# Variants of a helical minibinder against a DUF2787 protein

The starting design was a 94-residue minibinder, modelled with its second helix lying across a DUF2787 domain-containing protein from Enterobacterales.

Target sequence: MNCILPLQRGFIGILEKHRKPGECILNFRSPDYSPEGGYRPVEIRLVGDALDYITEFAYFGVWPELEKSLDFDFGQGIGFQPLTGCTDIRRYHELFQLWQRNFTAYYRAGVYEVKP

Starting design: MERLIRDLKAAIRRFKEALEEALEEGGEMSDEKMIEHLKVIYYLAVYIADWYYLAGDKKVRRHMEELIRILKEIARTKDVKAALEALSRFRISR

Computed backbone of the complex, before any changes:
């Protein structure tokens, strides 16, 4: 599994378990997520052995529409967070490590339903 | 959950230390360095604030909403002194 930022073994294991040959988009969703709270949905695109992007979504404000809350766009080399905006993905190294750790912990706790 | 709150407190402490150092060195911090701290703290705050994860702990959720408001103001102004003052006043109580 190839990425320009370091990948953690636990996170790699999750991707390998669910990936399909060629291109695939994996959706990790908690069934109880709502504007009131919960575990935010995550979409991950893989292209061959490359991690193309990871996008986390959330409800913001009072509107019942999902918007990007965090985006690691490895294909374009851009990271995004609403507070700080778009910047070079390499500036997201620390956040990406923290994100992987938390995502892996939540996955292992069984909070996600995984959809191809 | 106590781990995420502990991590948040540590991240805030690190940012305050960097702000204090910046004040000692002339009162400026690069936007890039400030943004690095803000990304981590914001991420932790929003995760803790999510209602379902906190199982109805409205007091902690309100503290996170206050923190998020503070972080947005810091991101807008990038004022080192104001940021340190706001973060120093911020408290999480159970």

Midway along helix 2, binder Y43 sat among target L70, L95, L98 and W99 and hydrogen-bonded to target N102. The early part of that helix met target Q81, T84, R91 and Y92, while its far end reached the target loop carrying G38, Y39 and R40. On the flanks, helix 1 lay beside target R101, and helix 3 touched target L83 and E36.

All structures and effects on binding here were computed, not measured, with each outcome reflecting how a predicted interface was rated. Each trial edited the best design so far, called the template.

## 1. Y42W and Y43H

Variant Y42W/Y43H was predicted to be strongly affinity-lowering and was dropped. Binder Y42 had rested against target Q81 and L83, while Y43 filled the hydrophobic patch and bonded to target N102. The variant could not be placed reliably, so its contacts are unknown. Histidine may have been too short and polar for the patch, or tryptophan too bulky for its site, but the trial did not separate the two.

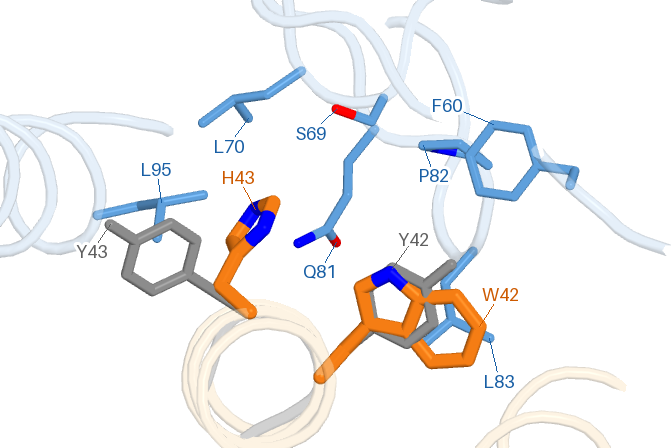
Y43H and Y42W laid onto the earlier design's pose near target L70, Q81, L83 and L95, with old side chains gray, new ones orange and target residues blue. Dashes in these pictures mark polar contacts in a single prediction; the discussion ignores those that don't recur across predictions.

## 2. V40M

In terms of predicted binding, V40M left the binder on par with the template. Valine in helix 2 touched target E94, and the longer methionine also reached target L95 and L98. Binder Y53 gained a contact with target G37. The added hydrophobic contact brought no clear benefit, and valine stayed.

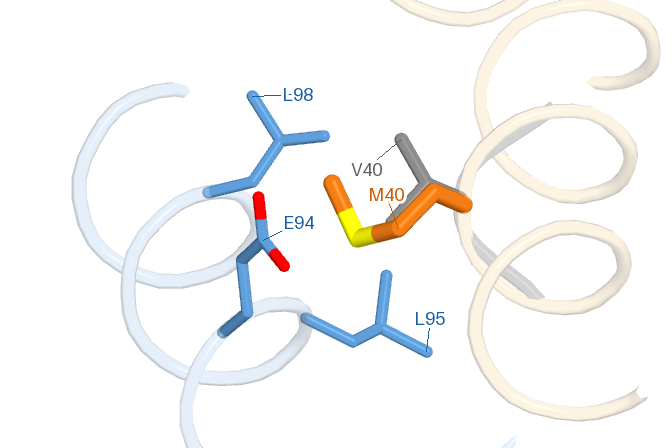
V40M beside target E94, L95 and L98.

## 3. L4Q

The binder carrying L4Q matched the template in modelled binding. Leucine in helix 1 only grazed target N102 and Y106. Glutamine formed a hydrogen bond to N102, and binder M1 settled against target Y106. A bond at the rim may gain little over the bonds to water that it replaces. The edit was not kept.

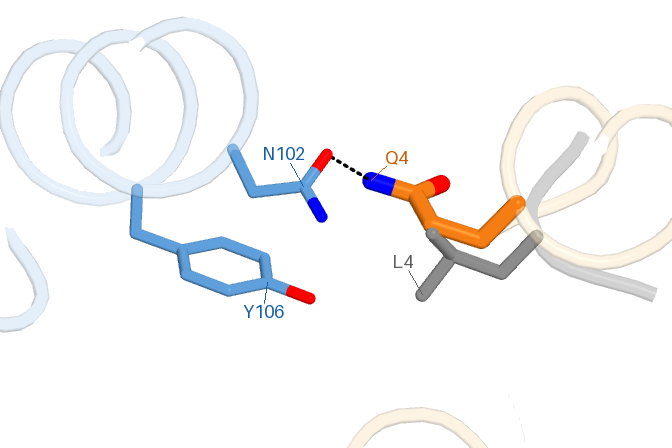
L4Q beside target N102 and Y106.

## 4. E32A

Variant E32A was computed to be affinity-preserving. Glutamate, early in helix 2, lay against target R91 and formed a salt bridge with it, whereas alanine hardly reached it. That charge pair therefore seemed dispensable. The template was unchanged.

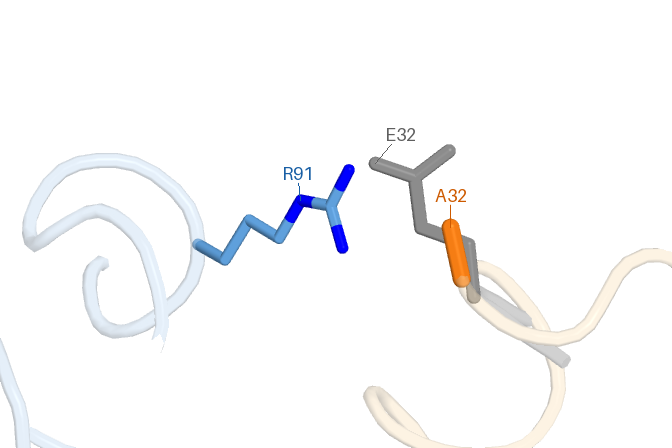
E32A beside target R91.

## 5. K39S

For binding the target, K39S was predicted to make the binder far superior to the template. Lysine in helix 2 had pressed against target Q81, T84 and Y92 and hydrogen-bonded to the backbone of target R91. Serine retained the Y92 contact and the bond from its own backbone to Q81. Binder I35 now also met target Y92, and binder Y53 met target G37.

A large gain from a smaller side chain suggests that lysine was crowded here, or that its charge was costly to bury. Serine plausibly let the helix seat more comfortably. K39S was carried forward.

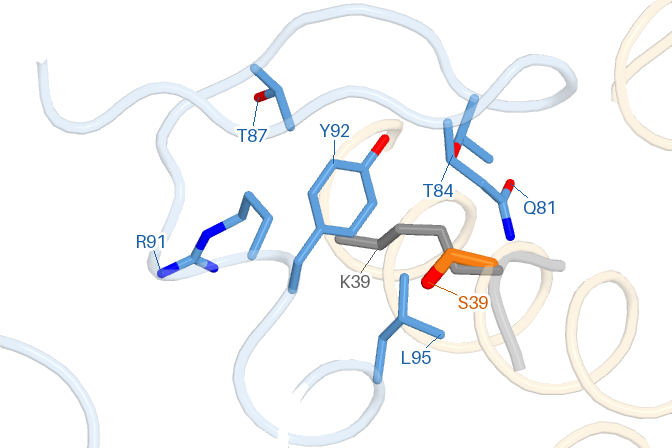
K39S among target Q81, T84, R91 and Y92.

## 6. R61P

With R61P, the binder was expected to bind about as well as the new template. Arginine in helix 3 had donated a hydrogen bond to the backbone of target E36, while proline made no lasting contact. Binder Y43, D50 and Y53 also lost touch with target L70, G38 and G37, respectively. The contacts did not explain why these losses cost so little, especially as proline tends to disrupt helices. The edit was set aside.

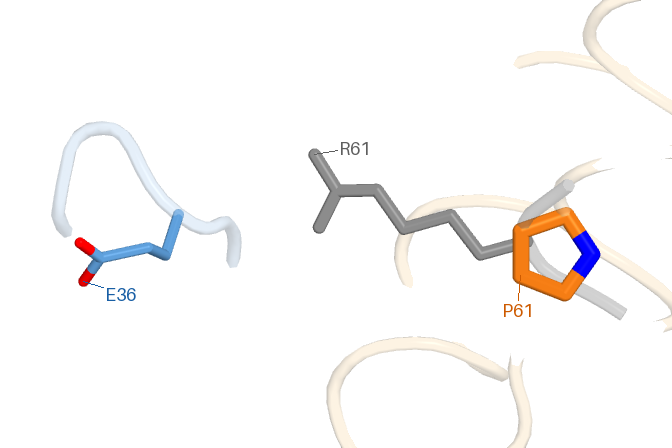
R61P beside target E36.

## 7. L54R and K72R

Variant L54R/K72R was classed as preserving predicted affinity. At the far end of helix 2, leucine had covered target G38 and Y39, and arginine traded the Y39 contact for a salt bridge with target D32. Binder position 72 leaned on target L83 with either side chain. Binder L38 gained contact with target T84, while binder D50 lost it with target G38. Gains and losses may have cancelled, and neither edit was retained.

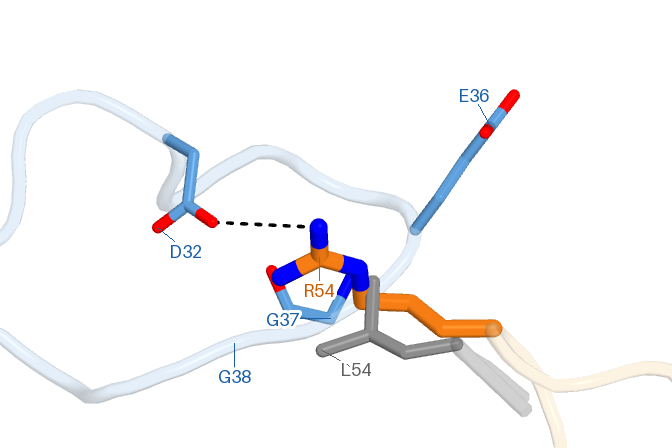
L54R near target D32, E36, G37 and G38, with the old binder laid onto the new pose.

## 8. L4S and D50E

In computed binding, L4S with D50E put the binder level with the template. Serine made no stable contact where leucine had made only a faint one. Glutamate kept binder position 50's salt bridge to target R40 and shifted its packing from target G38 to G37, suggesting that either acid could serve. Binder Y47 lost its hydrogen bond and packing with target E56, and binder Y53 left target G37, without evident net cost. Neither edit was adopted.

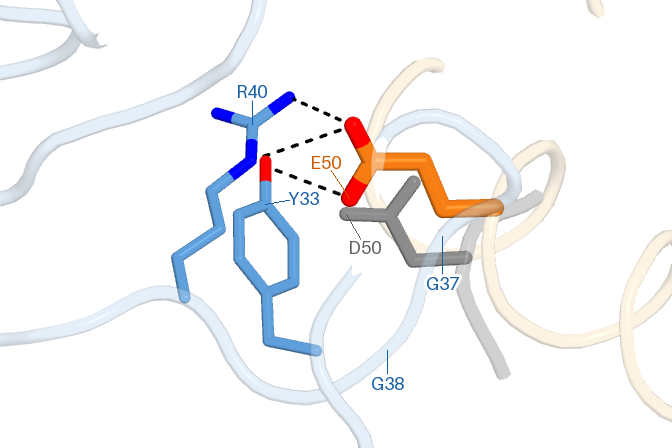
D50E near target Y33, G37, G38 and R40.

## 9. L54M

The binder bearing L54M equalled the template in predicted binding. Methionine stayed against target G38 but gave up leucine's contact with target Y39. Binder W51 also stopped packing against Y39, binder D50 left G38, and binder L38 reached target T84. As with arginine, the exact fit at this position seemed to matter little. Leucine remained.

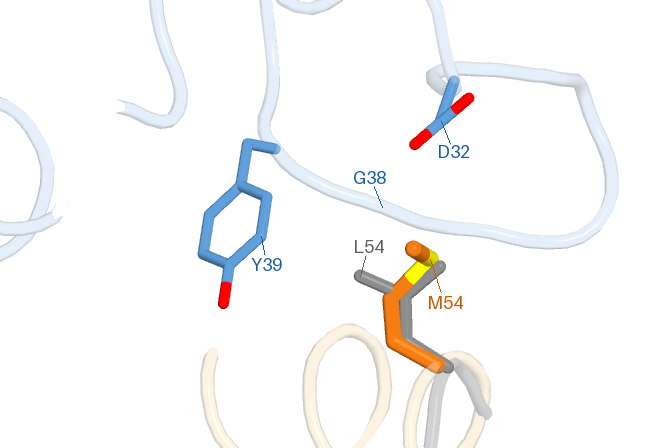
L54M near target D32, G38 and Y39.

## 10. Y47Q

Variant Y47Q was predicted to be affinity-enhancing. Tyrosine in helix 2 had lain against target E56 and Y106, with a hydrogen bond to E56. Glutamine replaced these contacts with a hydrogen bond to Y106, while binder D50 lost its contact with target G38.

The E56 contacts had also vanished in trial 8 without a gain, so their removal alone was an unlikely explanation. More plausibly, a smaller, flexible amide suited this partly polar site better than a rigid ring. Y47Q joined K39S in the template.

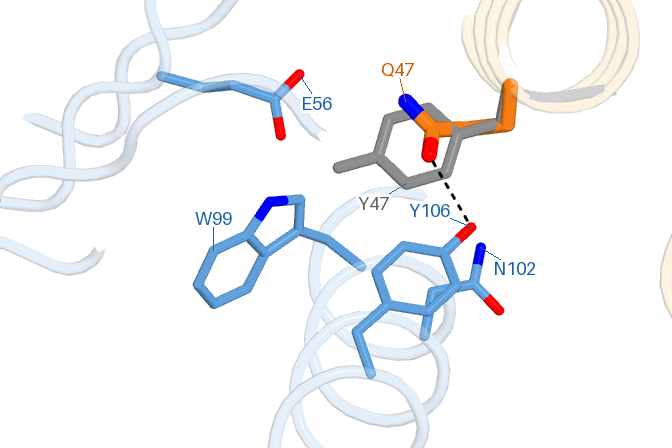
Y47Q among target E56, W99, N102 and Y106.

## 11. R3Q

As far as modelled binding went, R3Q made the binder comparable to the template. Arginine in helix 1 hydrogen-bonded to target N102 but held its positive charge close to target R101. Glutamine lost the bond and merely brushed R101. Relief from repulsion may have balanced the lost bond. The edit was not carried forward.

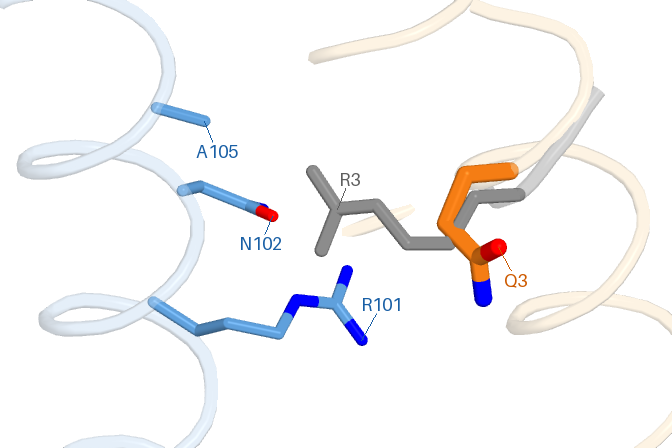
R3Q near target R101, N102 and A105.

## 12. I35V

Carrying I35V, the binder was computed to bind as well as the template. Both side chains nestled against target T84 and Y92 from helix 2, so isoleucine's extra carbon appeared unnecessary for that packing. The template kept isoleucine.

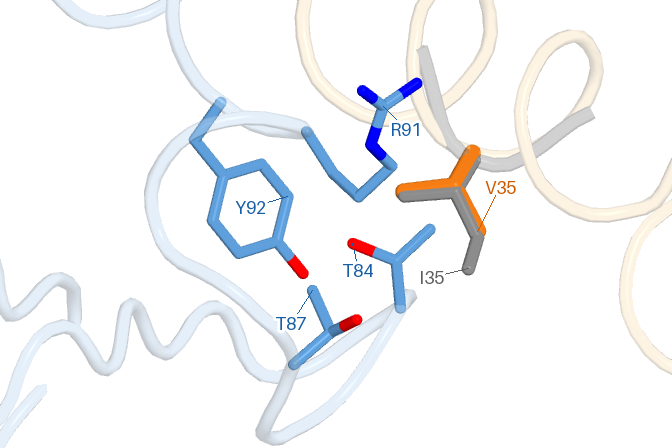
I35V near target T84, T87, R91 and Y92.

## 13. L44V and Y53K

Variant L44V/Y53K was expected to preserve affinity. Valine maintained leucine's contact with target L98. Lysine, like tyrosine before it, lay along target E36, and it added a hydrogen bond to the backbone of target P35. Binder R61 meanwhile lost its bond to the E36 backbone, so the loop may simply have exchanged partners. Both edits were left behind.

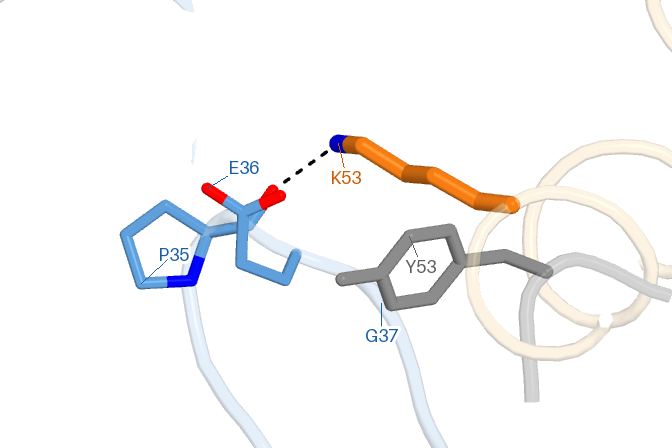
Y53K beside target P35, E36 and G37.

## 14. Y53I

In terms of predicted binding, Y53I kept the binder even with the template. Isoleucine held the contact with target E36 and added one with target G37. Aromatic, charged and aliphatic side chains had all been tolerated here, suggesting little chemical preference. Tyrosine stayed.

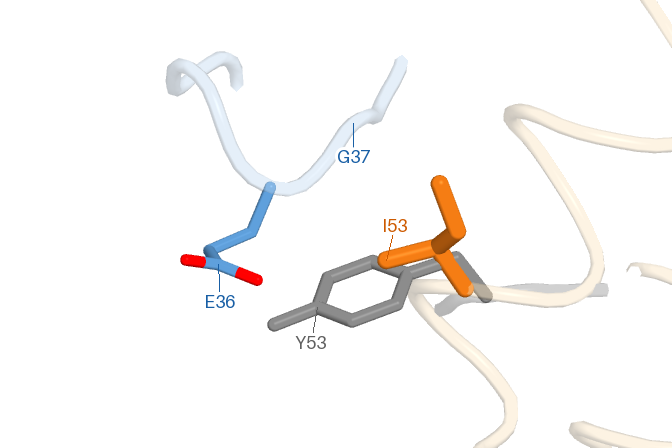
Y53I beside target E36 and G37.

## 15. K72R

The binder with K72R alone matched the template in computed binding. Both lysine and arginine in helix 3 rested on target L83, probably through their hydrocarbon stems, since leucine offers a charged tip nothing to pair with. The template did not change.

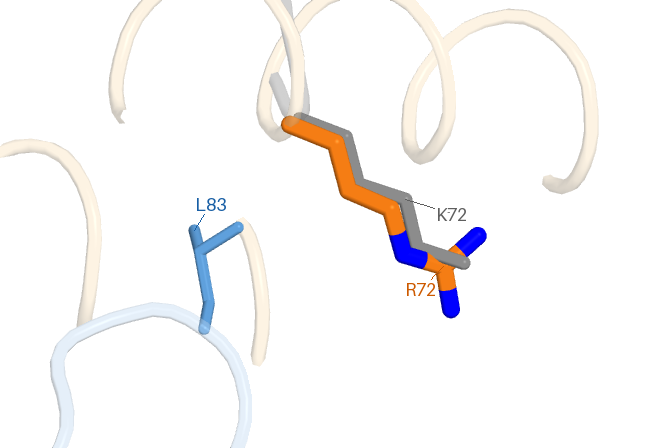
K72R beside target L83.

## 16. W51Q and K72E

Variant W51Q/K72E was modelled as affinity-enhancing. Tryptophan in helix 2 had packed against and hydrogen-bonded to target Y39. Glutamine touched both target Y39 and Y106 and directed its hydrogen bond to Y106. Neighbouring binder D50 gained contact with target G37 and a backbone-to-backbone hydrogen bond with target G38. Binder E72 still lay on target L83 despite the reversed charge.

The new contacts clustered around binder Q51, which may have let the helix approach the target loop. Neither edit was tried alone, however, so the gain belonged to the pair. Both were kept.

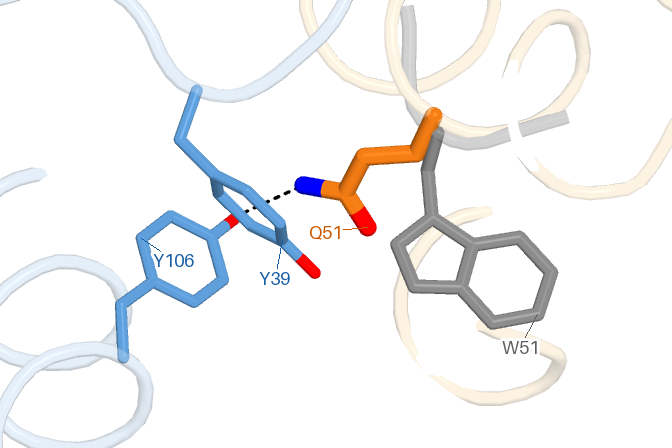
W51Q beside target Y39 and Y106.

## The best design and what the target favors

The best design carried K39S, Y47Q, W51Q and K72E. It was predicted to bind far better than the start, with a confidently modelled interface.

Final design: MERLIRDLKAAIRRFKEALEEALEEGGEMSDEKMIEHLSVIYYLAVQIADQYYLAGDKKVRRHMEELIRILEEIARTKDVKAALEALSRFRISR

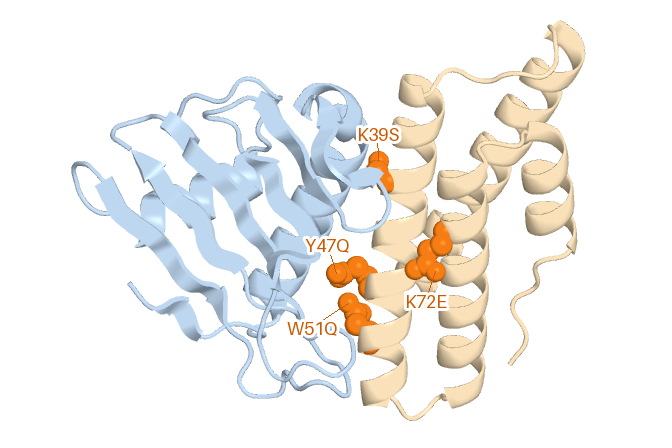
The final complex, with the target pale blue, the binder pale orange and side chains that differ from the start as orange spheres.

The predictions favored an interface carried by helix 2, with binder Y43 in the patch formed by target L70, L95, L98 and W99, and binder Y42 against target Q81 and L83. Around these tyrosines they preferred modest polar side chains: serine at binder position 39, and glutamine at 47 bonding to target Y106. Glutamine at 51 also bonded to Y106 and was favored together with glutamate at 72. Either acid at binder position 50 paired with target R40, and branched hydrophobic residues sufficed at 35 and 44.

The predictions argued against lysine at binder position 39, tyrosine at 47, and the combination of Y42W with Y43H. They were largely indifferent to the edits tried at binder positions 3, 4, 32, 40, 53, 54 and 61. Overall, they favored a good fit along helix 2 over extra contacts around its edges.